User: What chemical problem does an antibody face at its site on this plasmid stabilization protein from Flavobacterium?

The target sequence: MKYVVVWSAFSQEKLDEIFEYHKFKVSYKVAKQIITKLIKGANILETNPFAGPIELLLANRKEKYYYLVCGNYKVIYSVDSTNKQVKIADVFDTRQNPTKMGK

The starting antibody Fv: VH: QVQLVQSGAEVRKPGASVTVSCKTSGYNFIRYPPVWVRQAPGQGLEWMGVIFVRRGGTYFAQKFKGRVTLTRDTSTSTVFMELSSLRSDDTAIYYCARYKRRRIGGLWPDRLEFWGQGTLVTVSS VL: DIVMTQSPLSLPVTPGEAASISCRSSQSLFDDEDIQLLDWYLQKPGQSPQLLIYLASFRFTGVPHRFSGSGSGTEFTLKISRVEAEDVGVYYCMQDEHNQTFGQGTKVEIK

Backbone model:
């Protein structure tokens, strides 16, 4: 019934970079809050894997990608219905050039 | 065998600029931002700033904003610190150090585990 | 910036005596997981600084057990249970809540 949310190595590196950006811009506490919100925000996908809209900028990719918006960030994911997995592929700052998105 | 090897001692006159390099090895340069710290003779440690290698973002202590530039060369795993408009009170030993980033799933906060050997910069008229 | 204040600034000791160094921060270094973003460094004469204690109380690898750290919030202490001649140098606390800042340093020397 529930899907397992799995964070790719690339998405984990993006979380580390987001954390360090906010830590030095604001504080450790704020950076931790932002990362926690991103991780917890993805938890809706455990029960609602198709809650996010299709990511049209990746429509020509082999896999179909969806996204959730959390604050200033998109959480990019795909759904493996056979194995009951949601695979987080990227976390992207919505203010940056969209061509930097994806892997 | 993590190493941070800094360039040699420099002598400058007031008003000039100086660049100190820090060549790193034994780790993934992109994942561990270089931090710069200085120490004037007989004085304590003073944090100057940090550069995030992947994106090139920089953050500085307020005292150094406008005079310090941090750059990196990922092909040589080297970071550069330039201090401009030098004054005699900029005479100090300048250190680079490795800032360990937090990893998701590993919750240890960052710390300065590895330090370069230091570079003496002397500013005298 | 978070101001770190150390005391004493100079600490002459007899070998075998205990030593205690205080560090106060201008704001709380508390984390909601009781993690204290406070590190201790030792700089021996003529050397680069070396990490001793991280997260207020955890000894770094290879650091002798005579070194211990404690404290929370704004008040932190480094203790050396039995000072040895090799412990001579300047001890610094450093906060990592925001831009890193160091205390003024405490010079430990043999009298």

Advisor: The site is largely helical and mixes acidic side chains, lysines and aromatic rings. An antibody has to cover the rings without burying nearby charges unpaired. All structures and changes in binding here come from computation, not measurement. Residues are numbered sequentially along each chain, and each mutant is compared with the reference, the best design so far.

User: What does heavy-chain R54->L / light-chain L37->F do?

Advisor: Predicted affinity decreases. Heavy-chain R54, in CDR-H2, forms salt bridges with target E13 and E17, which leucine cannot do. Light-chain L37, in CDR-L1, rests against target Y28, where phenylalanine may be too bulky. The mutant has no reliable pose, so both explanations are inferences.

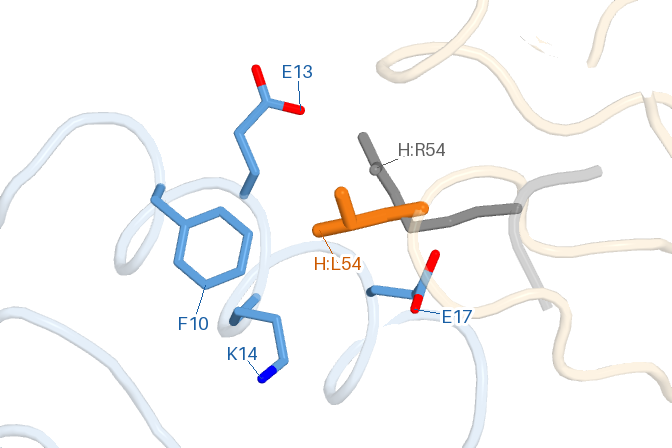
Heavy-chain R54->L near target E13 and E17, with the old side chain gray, the new one orange and target residues blue. These views use one predicted model apiece and draw its polar contacts as dashes; the discussion ignores those that don't recur across predictions.

User: And heavy-chain I104->S / light-chain L37->I?

Advisor: This also decreases predicted affinity. Heavy-chain I104, in CDR-H3, lies against target Q12, L15 and I39, and serine offers less nonpolar surface. Isoleucine at light-chain 37 branches closer to the backbone, possibly fitting target Y28 poorly. Without a dependable pose, either could be responsible.

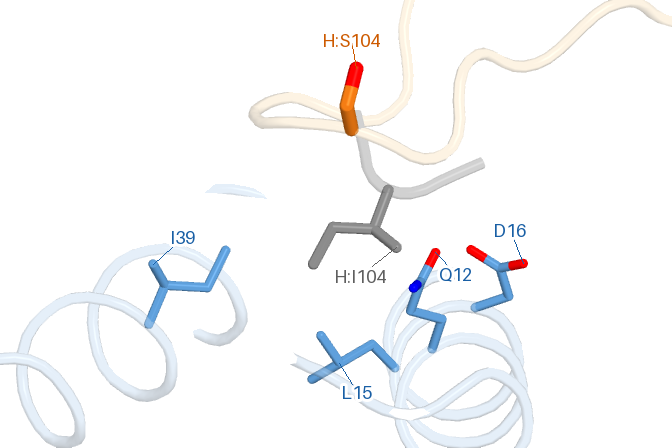
Heavy-chain I104->S beside target Q12, L15 and I39.

User: What about light-chain D31->V/Q36->N?

Advisor: Predicted affinity increases, and this becomes the reference. In CDR-L1, D31 gives up a salt bridge with target K32, and valine instead meets target Y28. Covering that ring may be worth more than an exposed ion pair, especially as light-chain D32 still pairs with the lysine. Neither residue at light-chain 36 holds a steady contact, though its contribution is not separated out.

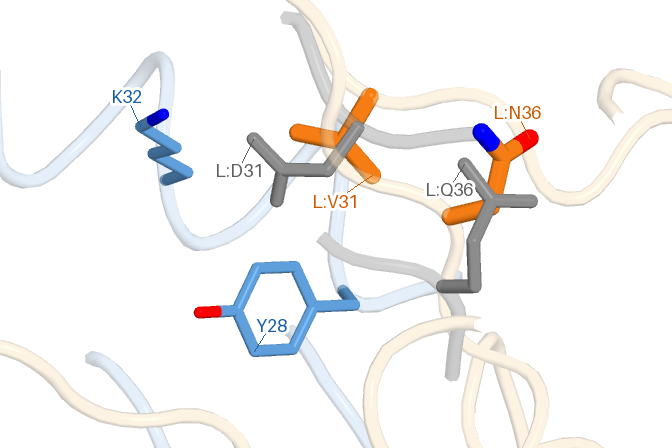
Light-chain D31->V/Q36->N with target Y28 and K32.

User: How does heavy-chain R54->D/Y99->W / light-chain D32->R fare?

Advisor: Predicted affinity decreases sharply. The reference pairs heavy-chain R54 with target E13 and light-chain D32 with target K32, so both reversals would bring like charges together. Heavy-chain Y99, in CDR-H3, hydrogen-bonds to target K23 and touches F24; tryptophan is larger and lacks its hydroxyl. No trustworthy pose emerges to distinguish these possible costs.

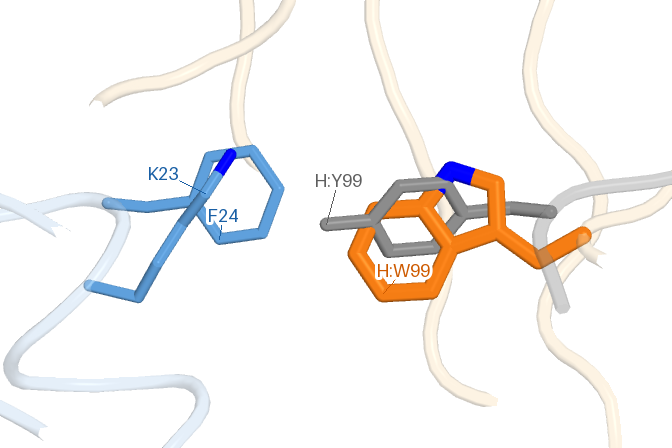
Heavy-chain Y99->W near target K23 and F24, laid onto the reference pose.

User: What happens with heavy-chain L107->Q / light-chain D32->E?

Advisor: Predicted affinity hardly changes, so the reference stays. Glutamate preserves the salt bridge with target K32, suggesting that either acid's length will serve. Heavy-chain L107, in CDR-H3, only grazes target F19 and Y28, and glutamine still brushes Y28.

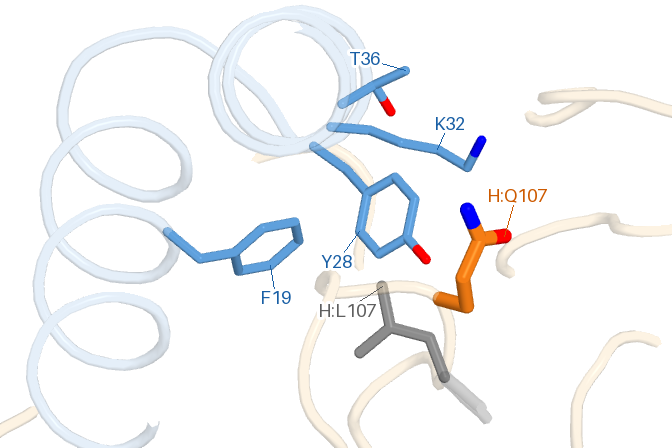
Heavy-chain L107->Q near target F19 and Y28.

User: And heavy-chain D110->A / light-chain L37->R/D96->V?

Advisor: There is a large decrease in predicted affinity, with no reliable pose. Light-chain D96, in CDR-L3, forms a salt bridge and a backbone hydrogen bond with target K23, and valine could leave that lysine without a polar partner. Arginine replaces the leucine against target Y28 with a long, charged group. Heavy-chain D110 scarcely reaches target F19, but might help shape CDR-H3.

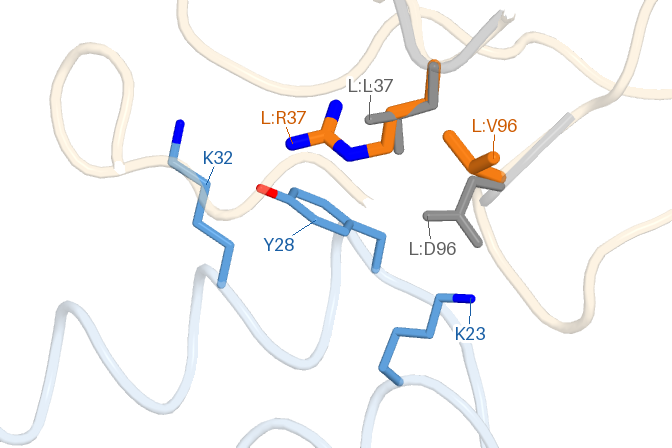
Light-chain L37->R/D96->V near target K23, Y28 and K32, laid onto the reference pose.

User: What about heavy-chain W108->T / light-chain H98->S?

Advisor: Predicted affinity holds about level. In CDR-L3, serine keeps the backbone hydrogen bond to target K23 but loses histidine's contacts with F24. Heavy-chain 108 has no steady contact either way. Elsewhere, heavy-chain Y99 gains a hydrogen bond to target E20 while heavy-chain R55 loses its salt bridge with E17, so the changes may cancel.

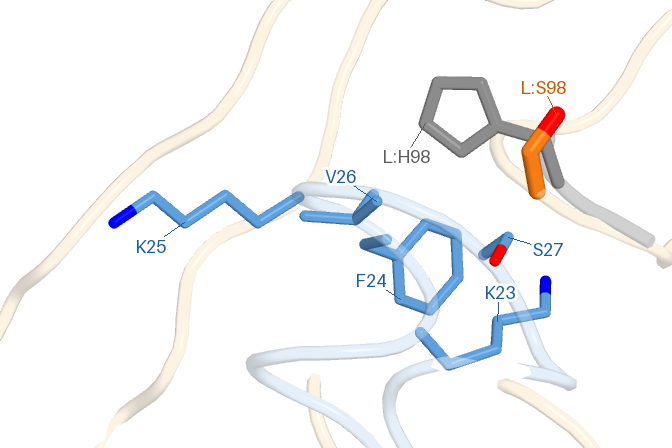
Light-chain H98->S beside target K23 and F24.

User: How about heavy-chain V50->H / light-chain S28->K?

Advisor: Predicted affinity decreases steeply. Heavy-chain V50, in CDR-H2, sits against target F24 together with heavy-chain W47, F52 and Y59. A larger, polar histidine probably disrupts that nonpolar cluster. The new light-chain lysine could also repel target K29, which the serine just grazes. The pose is too uncertain to decide.

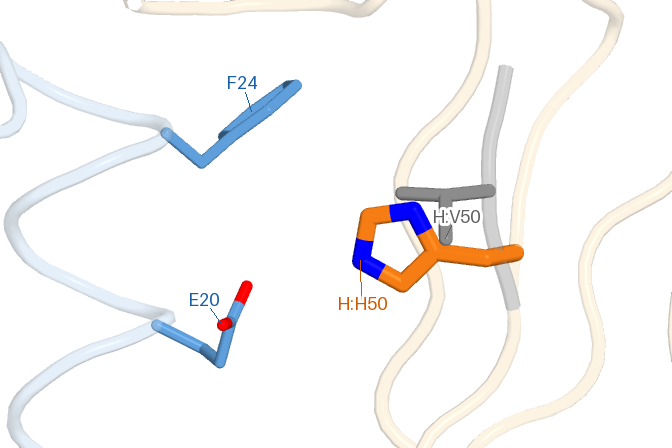
Heavy-chain V50->H near target E20 and F24.

User: What does heavy-chain Y59->E/I104->R do?

Advisor: It leaves predicted affinity about the same, although the pose shifts. Glutamate keeps tyrosine's contact with target F24 and adds a salt bridge with K25. Arginine loses isoleucine's contacts with target L15 and I39. Either these effects offset each other or neither matters much.

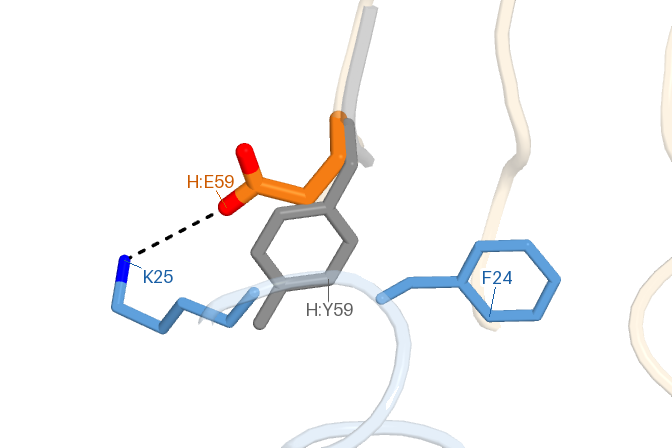
Heavy-chain Y59->E beside target F24 and K25, with the reference laid onto the new pose.

User: And heavy-chain I104->E / light-chain D96->N?

Advisor: Again predicted affinity is essentially unchanged. Glutamate makes no steady contact, and asparagine only skims target K23 and Y28, losing the salt bridge. New contacts from heavy-chain W108 to target D16, F19 and Y28 may compensate. Since heavy-chain 104 accepts either charge, the earlier loss with serine there may owe more to light-chain L37->I.

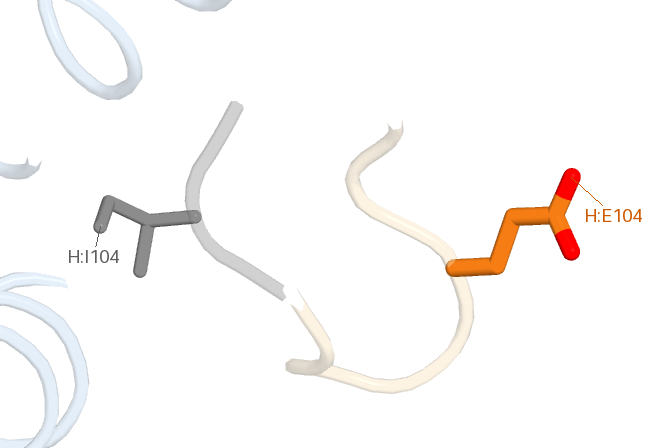
Heavy-chain I104->E, with the reference laid onto the new pose and no target residue close enough to draw.

User: What about heavy-chain R103->K / light-chain V31->G/D96->Y?

Advisor: A large decrease in affinity is predicted, and the pose is unresolved. Glycine removes the side chain covering target Y28, while tyrosine puts a bulky ring where aspartate meets target K23. Because asparagine is tolerated there, size or lost polarity seems a likelier problem than lost charge alone. Heavy-chain R103, in CDR-H3, has no steady contact to lose.

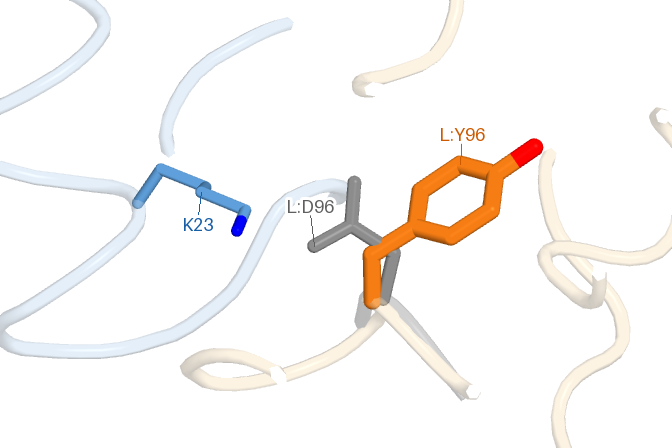
Light-chain D96->Y near target K23.

User: How does heavy-chain G57->L/R101->G / light-chain Q100->L compare?

Advisor: Predicted affinity increases, and all three mutations enter the reference. Light-chain L100, in CDR-L3, reaches target F24, which glutamine does not, plausibly completing the nonpolar cover around that ring. Heavy-chain R101 surrenders salt bridges with target D16 and E20, so these appear dispensable. Heavy-chain L57, like the glycine before it, makes no steady contact in this pose.

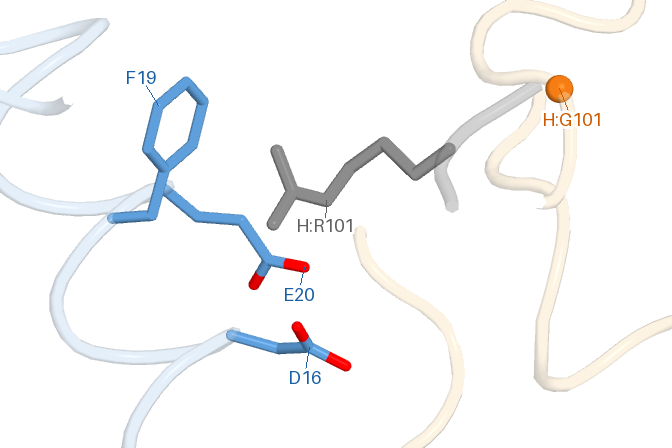
Heavy-chain R101->G near target D16, F19 and E20.

User: And heavy-chain R54->Y / light-chain N99->Y?

Advisor: Here predicted affinity decreases. The heavy-chain tyrosine hydrogen-bonds to the backbone of target E13 and touches E17, but the salt bridge with E13 is gone. The light-chain tyrosine turns a glancing contact with target F24 into a firmer one, without a net benefit. Leucine, aspartate and tyrosine at heavy-chain 54 all accompany losses, suggesting that positive charge matters there.

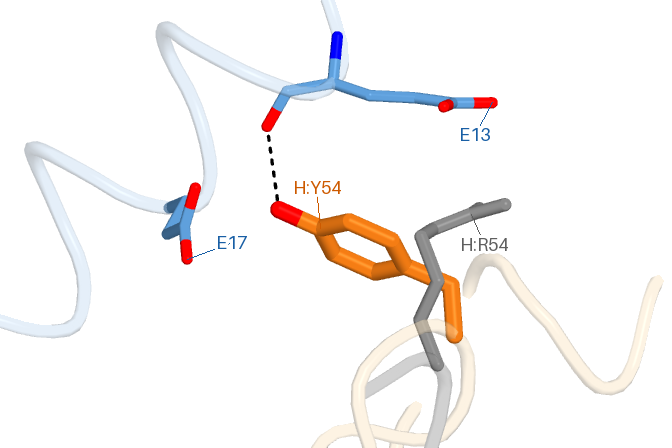
Heavy-chain R54->Y beside target E13 and E17.

User: What happens with heavy-chain K100->H / light-chain I35->T/L100->G?

Advisor: The mutations decrease predicted affinity. Glycine removes light-chain L100's contact with target F24, while the other two positions have no steady contacts before or after. Heavy-chain Y99 also lets go of target K23 and F24. Opening the cluster around F24 is the likeliest cause, though indirect effects on the loops are possible.

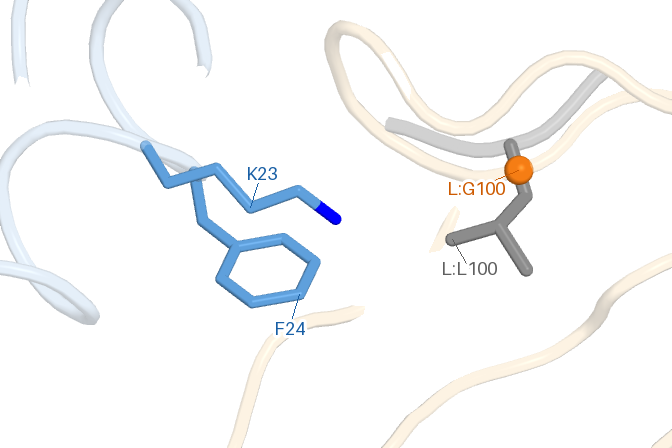
Light-chain L100->G near target K23 and F24.

User: What about heavy-chain Y59->V / light-chain E97->V?

Advisor: Predicted affinity increases greatly, making this the reference. Heavy-chain V59 meets target Y21, F24 and K25, where tyrosine meets only F24. Light-chain V97, in CDR-L3, keeps the backbone-to-backbone hydrogen bond with target Y28 but drops contacts with S27 and K29. The pose shifts, bringing heavy-chain F52 against target Y21 and heavy-chain R31 into a salt bridge with D16. The smaller side chains may allow a closer fit, but neither can be credited alone.

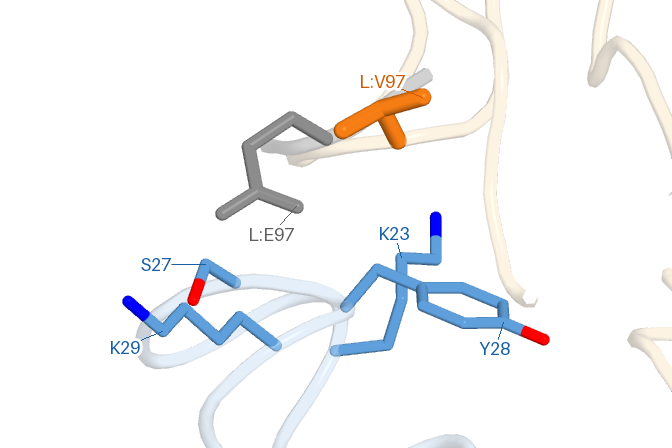
Light-chain E97->V near target S27, Y28 and K29.

User: And heavy-chain N28->G/R103->K?

Advisor: No real change in affinity is predicted. R103 now forms a salt bridge with target D16, and lysine preserves it. N28, in CDR-H1, has only a faint contact with target E13 to lose. This suggests that the earlier loss involving R103->K comes from its light-chain companions, although the pose differs.

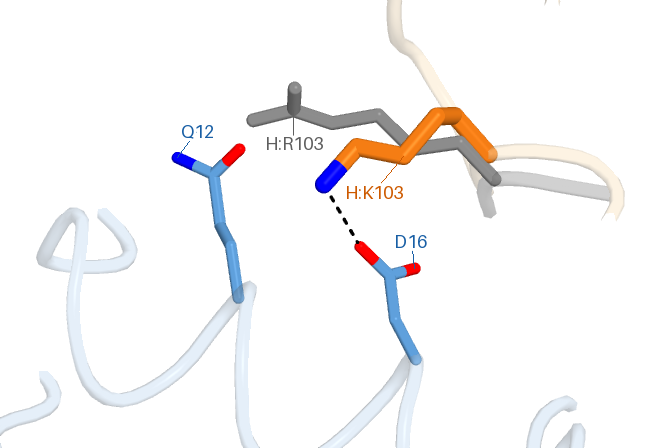
Heavy-chain R103->K beside target Q12 and D16.

User: How about heavy-chain R31->N / light-chain H98->Y?

Advisor: Predicted affinity stays about where it is. In CDR-H1, asparagine exchanges salt bridges with target D16 and E20 for a hydrogen bond to E13. Heavy-chain R103 picks up E20, perhaps compensating. Tyrosine still touches target V26 but loses histidine's hydrogen bonds to the target backbone.

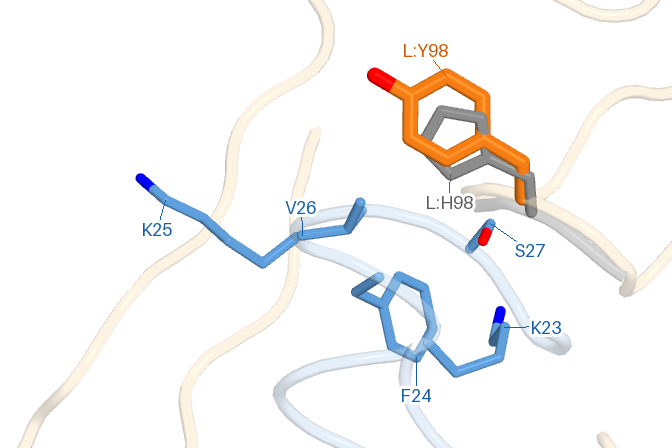
Light-chain H98->Y near target F24, V26 and S27.

User: What does heavy-chain I104->R / light-chain H98->S do?

Advisor: Predicted affinity is about equal to the reference's. Arginine touches target L15 in place of F19 and I35, and the backbone hydrogen bond to D16 disappears. Serine retains a hydrogen bond to the backbone of target V26 and contact with S27. Both positions again appear permissive.

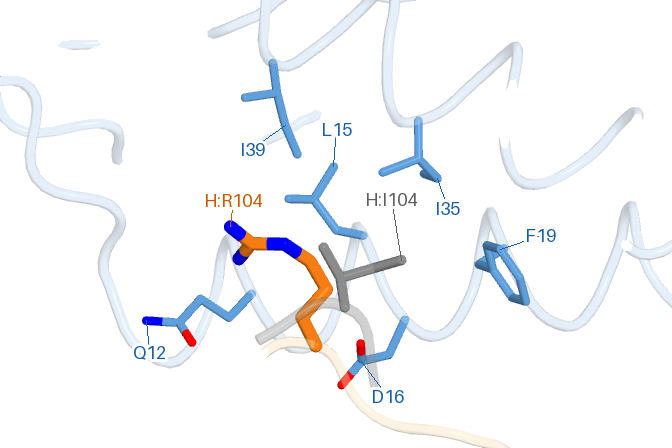
Heavy-chain I104->R near target L15, D16, F19 and I35.

User: Which design is best overall?

Advisor: It carries heavy-chain G57->L/Y59->V/R101->G and light-chain D31->V/Q36->N/E97->V/Q100->L. Its predicted affinity is far above the starting antibody's, and its interface is modelled with confidence.

Its sequences are: VH: QVQLVQSGAEVRKPGASVTVSCKTSGYNFIRYPPVWVRQAPGQGLEWMGVIFVRRGLTVFAQKFKGRVTLTRDTSTSTVFMELSSLRSDDTAIYYCARYKGRRIGGLWPDRLEFWGQGTLVTVSS VL: DIVMTQSPLSLPVTPGEAASISCRSSQSLFVDEDINLLDWYLQKPGQSPQLLIYLASFRFTGVPHRFSGSGSGTEFTLKISRVEAEDVGVYYCMQDVHNLTFGQGTKVEIK

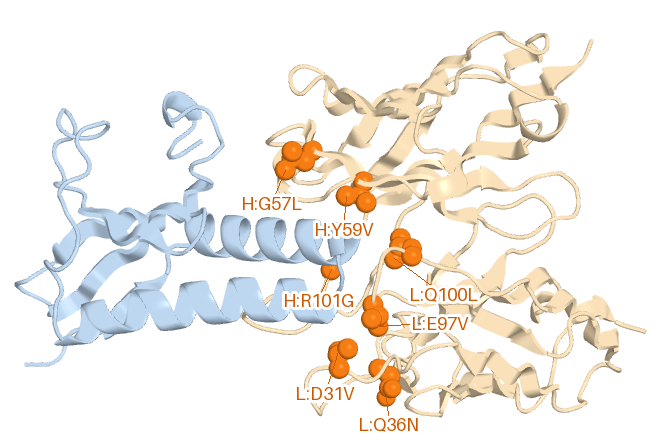
The final complex, with the target pale blue, the antibody pale orange and side chains that differ from the start as orange spheres.

User: So what does this target want from a binder?

Advisor: The predictions favor nonpolar cover for its aromatic rings, with the caution that every mutant combines several changes. Target F24 is surrounded by heavy-chain W47, V50, F52, V59 and Y99 and light-chain L100. Target Y21 meets heavy-chain F52, L57 and V59. Target Y28 takes compact aliphatic side chains at light-chain 31 and 37, plus a backbone hydrogen bond from light-chain 97.

Around those rings, the predictions favor arginine at heavy-chain 54 for target E13 and E17, an acid at light-chain 32 for K32, and a small polar residue at light-chain 96 for K23. Heavy-chain 31 and 104 and light-chain 98 allow more variety, and heavy-chain 101 needs no charge.

The changes to avoid, by the same predictions, are reversing the favored charges, replacing light-chain L37, crowding heavy-chain 50 or light-chain 96, and cutting light-chain V31 or L100 down to glycine.